The starting design is an 80-residue helical minibinder that lays its first two helices against a phage head-tail adapter protein from Bacilli.

Target: MSNYDHEVTLLGQTIVSDNLGNQTPVDSKNTILCEKLPVSRAEFYTAGANGMKPTLILKVHGFEYDNEAELLFDGVRYNIIKTYSPDFEEIELTCQVAMGRAGGSDEDKTG

Starting binder: SFAPLIQQLVDLNQILRKHIKLLYPKDREEARRKILRLLAQIKAAKRAGDKRRFQELINQLADVKEDIIRKVAEVIAAND

The predicted pose of the binder on its target:
Amino acid sequence: MSNYDHEVTLLGQTIVSDNLGNQTPVDSKNTILCEKLPVSRAEFYTAGANGMKPTLILKVHGFEYDNEAELLFDGVRYNIIKTYSPDFEEIELTCQVAMGRAGGSDEDKTG
Amino acid sequence: SFAPLIQQLVDLNQILRKHIKLLYPKDREEARRKILRLLAQIKAAKRAGDKRRFQELINQLADVKEDIIRKVAEVIAAND
Repeated sequence: MSNYDHEVTLLGQTIVSDNLGNQTPVDSKNTILCEKLPVSRAEFYTAGANGMKPTLILKVHGFEYDNEAELLFDGVRYNIIKTYSPDFEEIELTCQVAMGRAGGSDEDKTG
Repeated sequence: SFAPLIQQLVDLNQILRKHIKLLYPKDREEARRKILRLLAQIKAAKRAGDKRRFQELINQLADVKEDIIRKVAEVIAAND
């Protein structure tokens, strides 16, 4: 039985409609439950040997994920670099810590 | 085999993921709860080899999908 005992915030855009039916993309945050999966030994060594950011693997329900490119997990921003659907309702997100300040948060960030 | 039934579920998930985020927050949380409950039962039916129950649960998920689509249409109309 899967143990979805962590939270993750998916970062993306959603479409909102106004009273005229106009659709406008807005930035979105969607906090969902996930399971943190072990990182394989190969991924661990590759990250360390190449100076790469640590790899994070999260399992989420497939209906919750709609091709977002980034997420926040435990206060850290990650890029979603690979997805894999092992069955009909789950998807595994392979993530690396976002480099630099791409999409970073600070107190002066405007909405 | 379960393959045709699993394909129906995959198709439903694709529709759900496109629409659920368009709901008002209360409706989205209600829909999420219903979907999660059904998915847990669907997984149990597959583990039990119970194709009749599996199909029954897919039909219920399809009803949730139709309700979501209807509510999304209401959100769009209300913001018109």

Binder residues I20, I35, L36 and L39 gather around the target's F63, while L9 and I42 meet its F88. Nearby, binder lysines and arginines pair with acidic target side chains. Every structure and binding effect here is computed, not measured. Each step mutates the parent sequence, meaning the best design so far, and only improvements carry forward.

Problem: Binder R47 grazes the target's M1. Is binding better after R47F, or not?

Solution: Not better; predicted binding is about unchanged. F47 finds no lasting partner, suggesting this position lies outside the working interface.

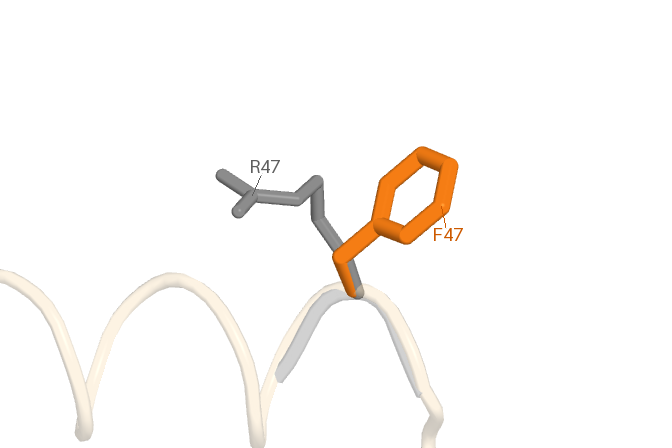
R47F, with the old side chain gray and the new one orange; target residues, blue in close-ups, are too distant to appear. These views use one predicted model apiece and draw its polar contacts as dashes; the description keeps to bonds found in a majority of the models.

Problem: Binder R17 hydrogen-bonds to the target's G62 backbone and leans on F63, while binder D80 has no stable partner. Would R17W+D80A be a gain or a loss?

Solution: A large predicted loss, with no reliable bound arrangement. Tryptophan may be too bulky here, though the paired mutations prevent assigning blame.

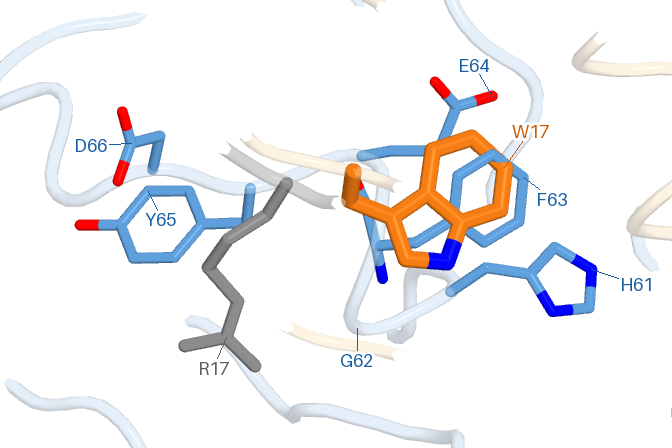
R17W overlaid beside target residues H61 through D66.

Problem: Binder D80 ends the chain without engaging the target. Does D80Q enhance affinity?

Solution: No, computed affinity is comparable. Glutamine stays unengaged too, so the side chain's charge probably matters little here.

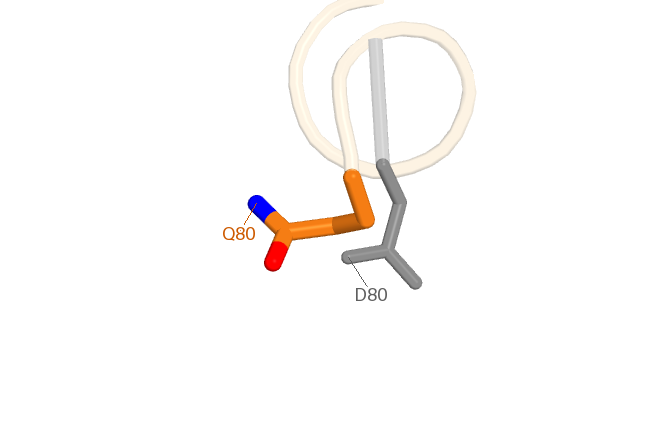
D80Q, with no target residue near enough to draw.

Problem: Binder I6 only brushes the target's F88. After I6E, does the design bind more or less avidly?

Solution: More avidly, by prediction, and I6E joins the parent sequence. E6 settles against F88, and binder N13 gains contact with target F63, although binder R17 loses its backbone hydrogen bond. Glutamate may lay its carbon stem on the ring while keeping its charge in water.

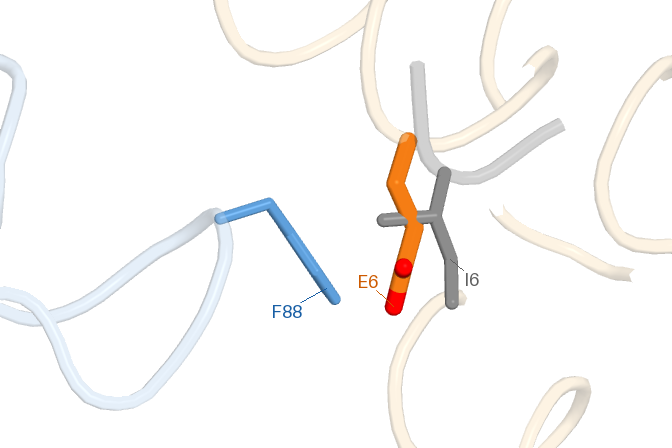
I6E beside target F88.

Problem: Binder K21 forms a salt bridge with target D66, and binder R28 skims target N30. Imagine K21L+R28S. How would its affinity compare?

Solution: Far lower in the prediction, with no dependable pose. Leucine cannot keep the salt bridge, a plausible cause, but its effect is not separated from serine's.

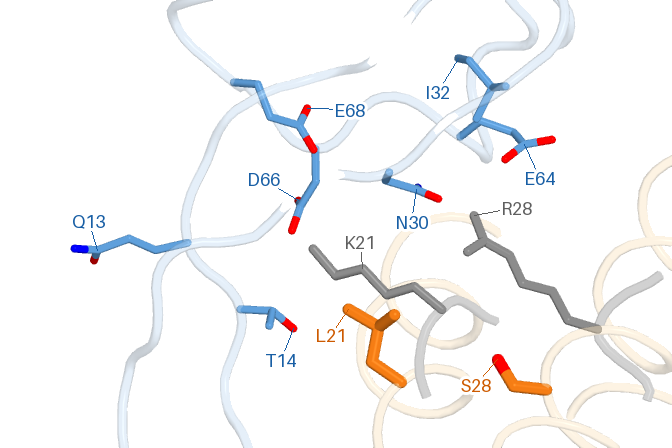
K21L+R28S, with target residues including N30, D66 and E68.

Problem: Binder I35 rests against the target's F63. How is binding affected by I35F?

Solution: Negatively, as modelled. F35 still reaches F63, but binder L39 loses touch with that ring. The larger side chain may crowd a closely fitted cluster.

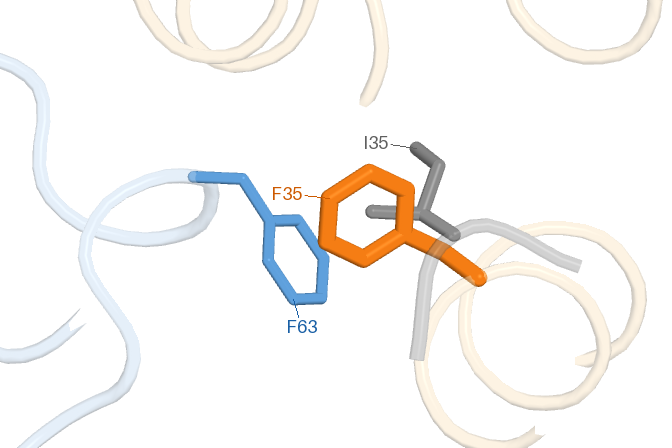
I35F beside target F63.

Problem: Binder I42 sits against the target's F88. Is binding better after I42L?

Solution: No, it is predicted to be about the same. Leucine keeps the F88 contact and seems an adequate greasy substitute, although binder V10 and N13 lose contact with target F88 and F63, respectively.

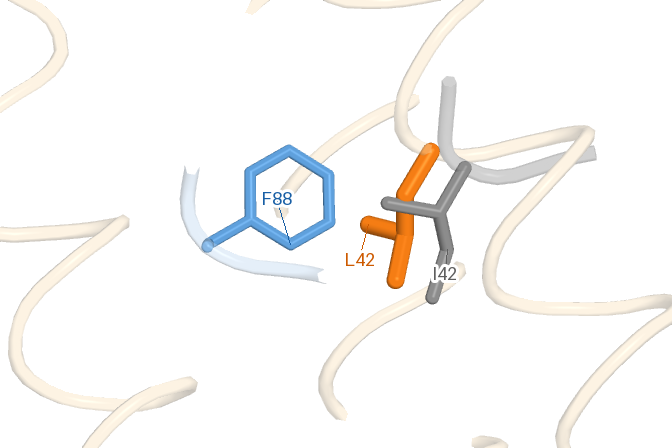
I42L beside target F88.

Problem: Binder I35 offers a hydrocarbon surface to target F63. Would I35E be a gain or a loss?

Solution: A large computed loss, leaving no convincing complex. Burying a carboxylate beside the ring probably strips it of water without supplying a compensating partner.

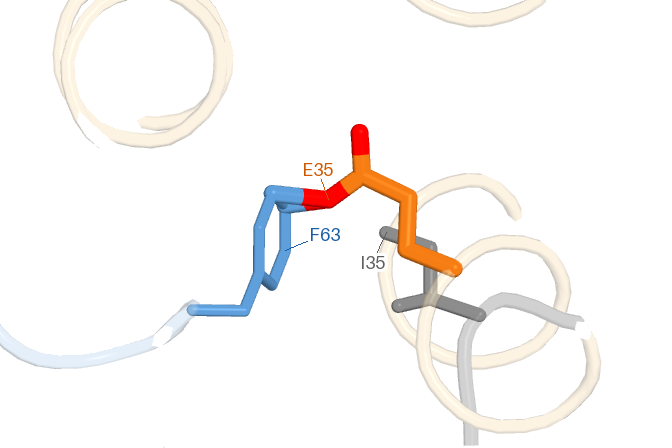
I35E with target F63.

Problem: In the parent sequence, R17 now lies along target F63, Y65 and D66. Does R17I enhance affinity?

Solution: No, predicted affinity is greatly diminished. I17 touches F63 and D66 but not Y65, and binder L39 parts from target E89. Isoleucine branches close to the backbone and may fit poorly where flexible arginine can bend away.

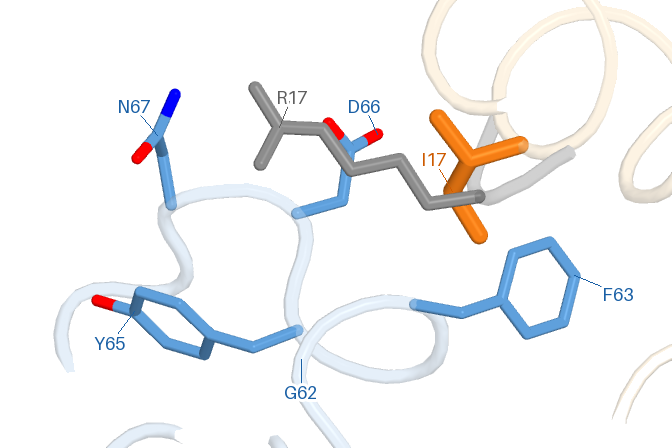
R17I among target residues including F63, Y65 and D66.

Problem: Binder R17 spans that same target patch of F63, Y65 and D66. After R17A, does the design bind more or less avidly?

Solution: More avidly, the prediction says, so R17A is kept. A17 nestles against target F63, E64, Y65 and D66, and its backbone hydrogen-bonds to that of F63. Binder K21 gains a salt bridge to target E68, while binder K43 loses its bridge to target E90. The small methyl group likely lets the helix approach more closely.

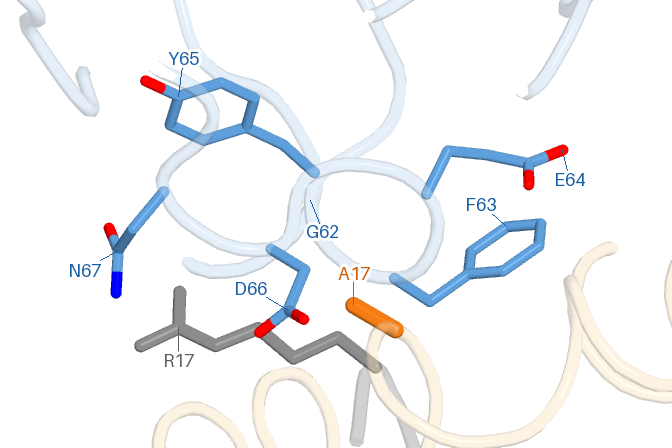
R17A beside target residues G62 through N67.

Problem: Binder L9 touches target F88, and binder D80 now hydrogen-bonds to target N19. Picture L9V+D80N. How would its affinity compare?

Solution: Predicted affinity is higher, and both mutations carry forward. V9 retains the F88 contact, while N80 has no lasting partner. Binder K43 regains packing against target E89, but binder N13 and L39 lose their links to F88. These contacts do not clearly explain the gain, and neither mutation can take sole credit.

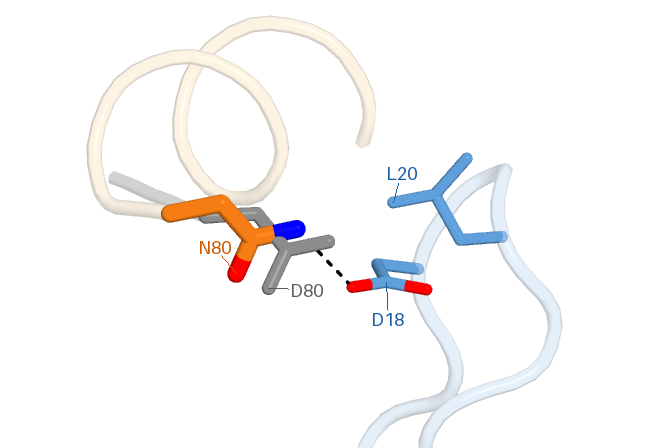
D80N overlaid near target D18 and L20.

Problem: Binder L16 borders the target's F63. How is binding affected by L16I?

Solution: Hardly at all, as computed. I16 also meets the ring, suggesting that either hydrophobic shape fits.

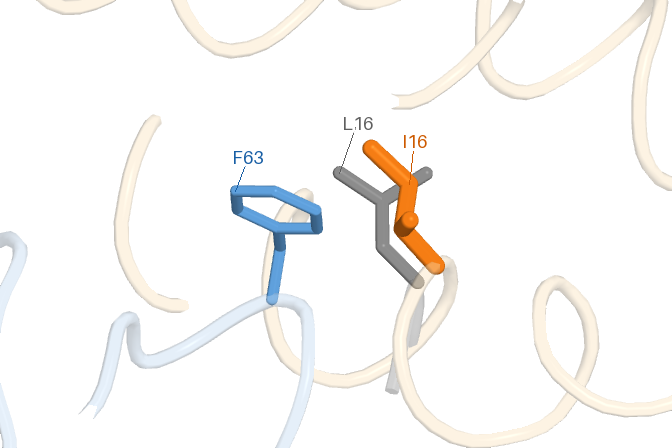
L16I beside target F63.

Problem: Binder R32 hydrogen-bonds to the target's N30 and T31 backbone, lies against F63 and forms a salt bridge with E64. Is binding better after R32E, or not?

Solution: It is predicted to be far worse. The binder adopts a different pose, in which E32 merely grazes target F88. Reversing the charge probably both dismantles the polar network and repels E64.

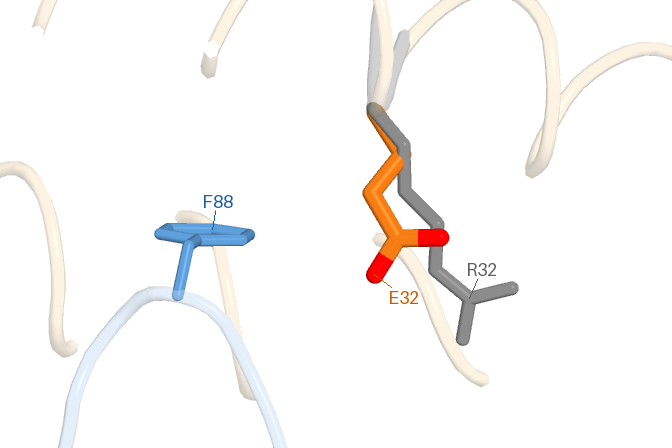
R32E overlaid, with target F88 drawn.

Problem: Binder E6 lies against target F88. Would E6V be a gain or a loss?

Solution: A predicted loss. V6 still contacts F88, while binder L22 loses touch with target T14. Valine and the original isoleucine both trail glutamate, perhaps because an acidic, helix-friendly residue suits the start of this helix better than a beta-branched one.

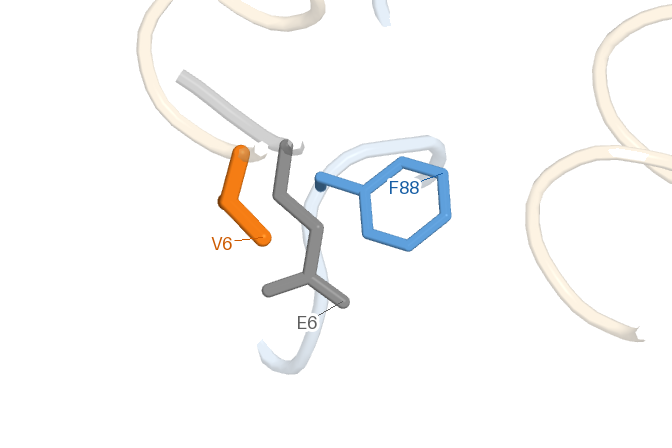
E6V beside target F88.

Problem: Binder A17 hugs target F63 through D66, with a backbone hydrogen bond to F63. Does A17D enhance affinity?

Solution: No, modelled affinity falls sharply, and no trustworthy pose emerges. Aspartate would bring negative charge into tight quarters near target E64 and D66, a likely source of repulsion.

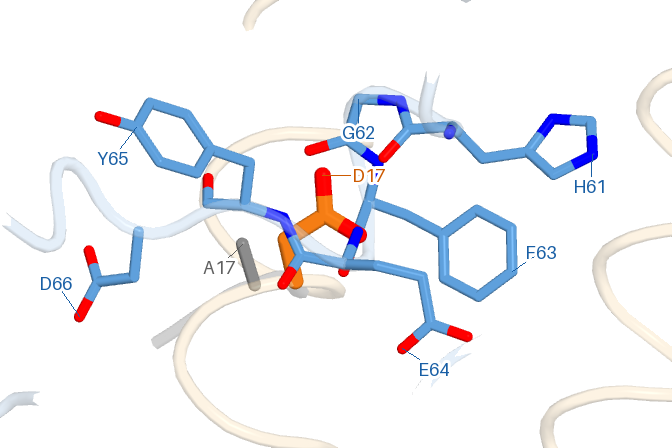
A17D overlaid beside target residues H61 through D66.

Problem: Binder R28 makes only glancing contact with target N30. After R28K, does the design bind more or less avidly?

Solution: Apparently neither; predicted binding looks unchanged. K28 hydrogen-bonds to N30, but such a bond may do little more than replace one with water.

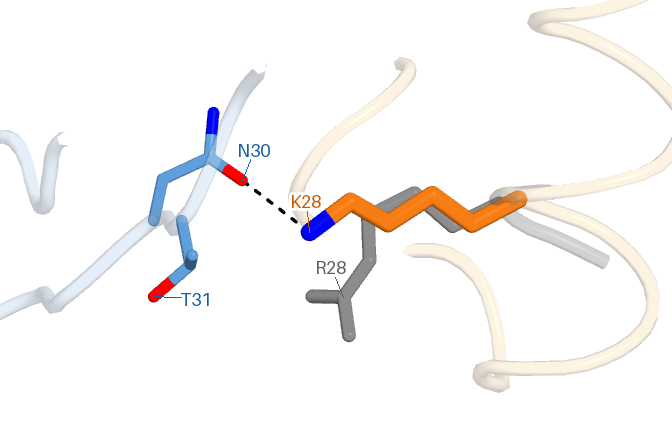
R28K beside target N30 and T31.

Problem: Binder D11 has no persistent contact with the target. Imagine changing the parent sequence only by D11N. How would affinity compare?

Solution: It is expected to be comparable. N11 also stays clear of the target, which probably explains why removing the charge does so little.

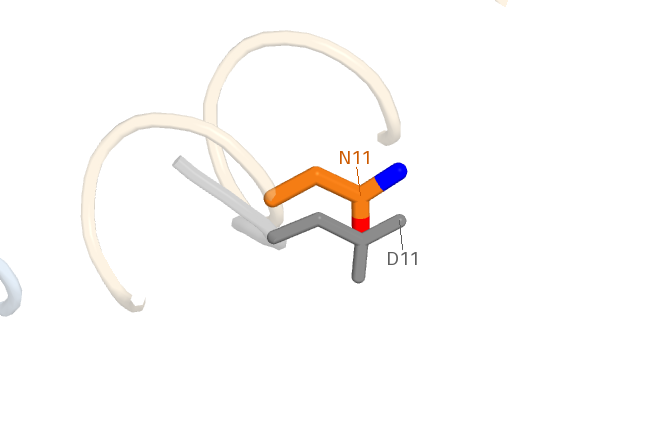
D11N, with no target residue close enough to show.

The best design carries I6E+L9V+R17A+D80N. It is predicted to bind far better than the start, with a confidently modelled interface.

Final binder: SFAPLEQQVVDLNQILAKHIKLLYPKDREEARRKILRLLAQIKAAKRAGDKRRFQELINQLADVKEDIIRKVAEVIAANN

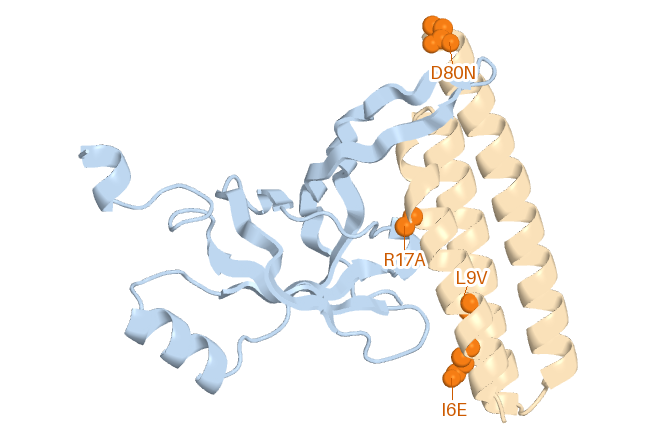
The final complex, with the target pale blue, the binder pale orange and the side chains changed from the start as orange spheres.

The predictions favor a binder that surrounds the target's two phenylalanines with moderately sized aliphatic side chains. Binder L16, I20, I35, L36 and L39 cover target F63, while binder V9, V10 and I42, joined by E6 and F54, meet target F88. Leucine and isoleucine are about interchangeable at binder positions 16 and 42, but position 35 prefers isoleucine to an aromatic ring or an acid. Position 6 does better with glutamate than with isoleucine or valine.

Binder position 17 favors small, neutral alanine, which appears to let the backbones meet; isoleucine and aspartate fare badly there. Around this core, the favored design keeps positive charge at binder K18, K21, R32 and K43, facing the target's acidic E64, D66, E68 and E89. The predictions argue against placing acids opposite that surface, especially at binder positions 17 and 32, and show little reward for single mutations away from the interface.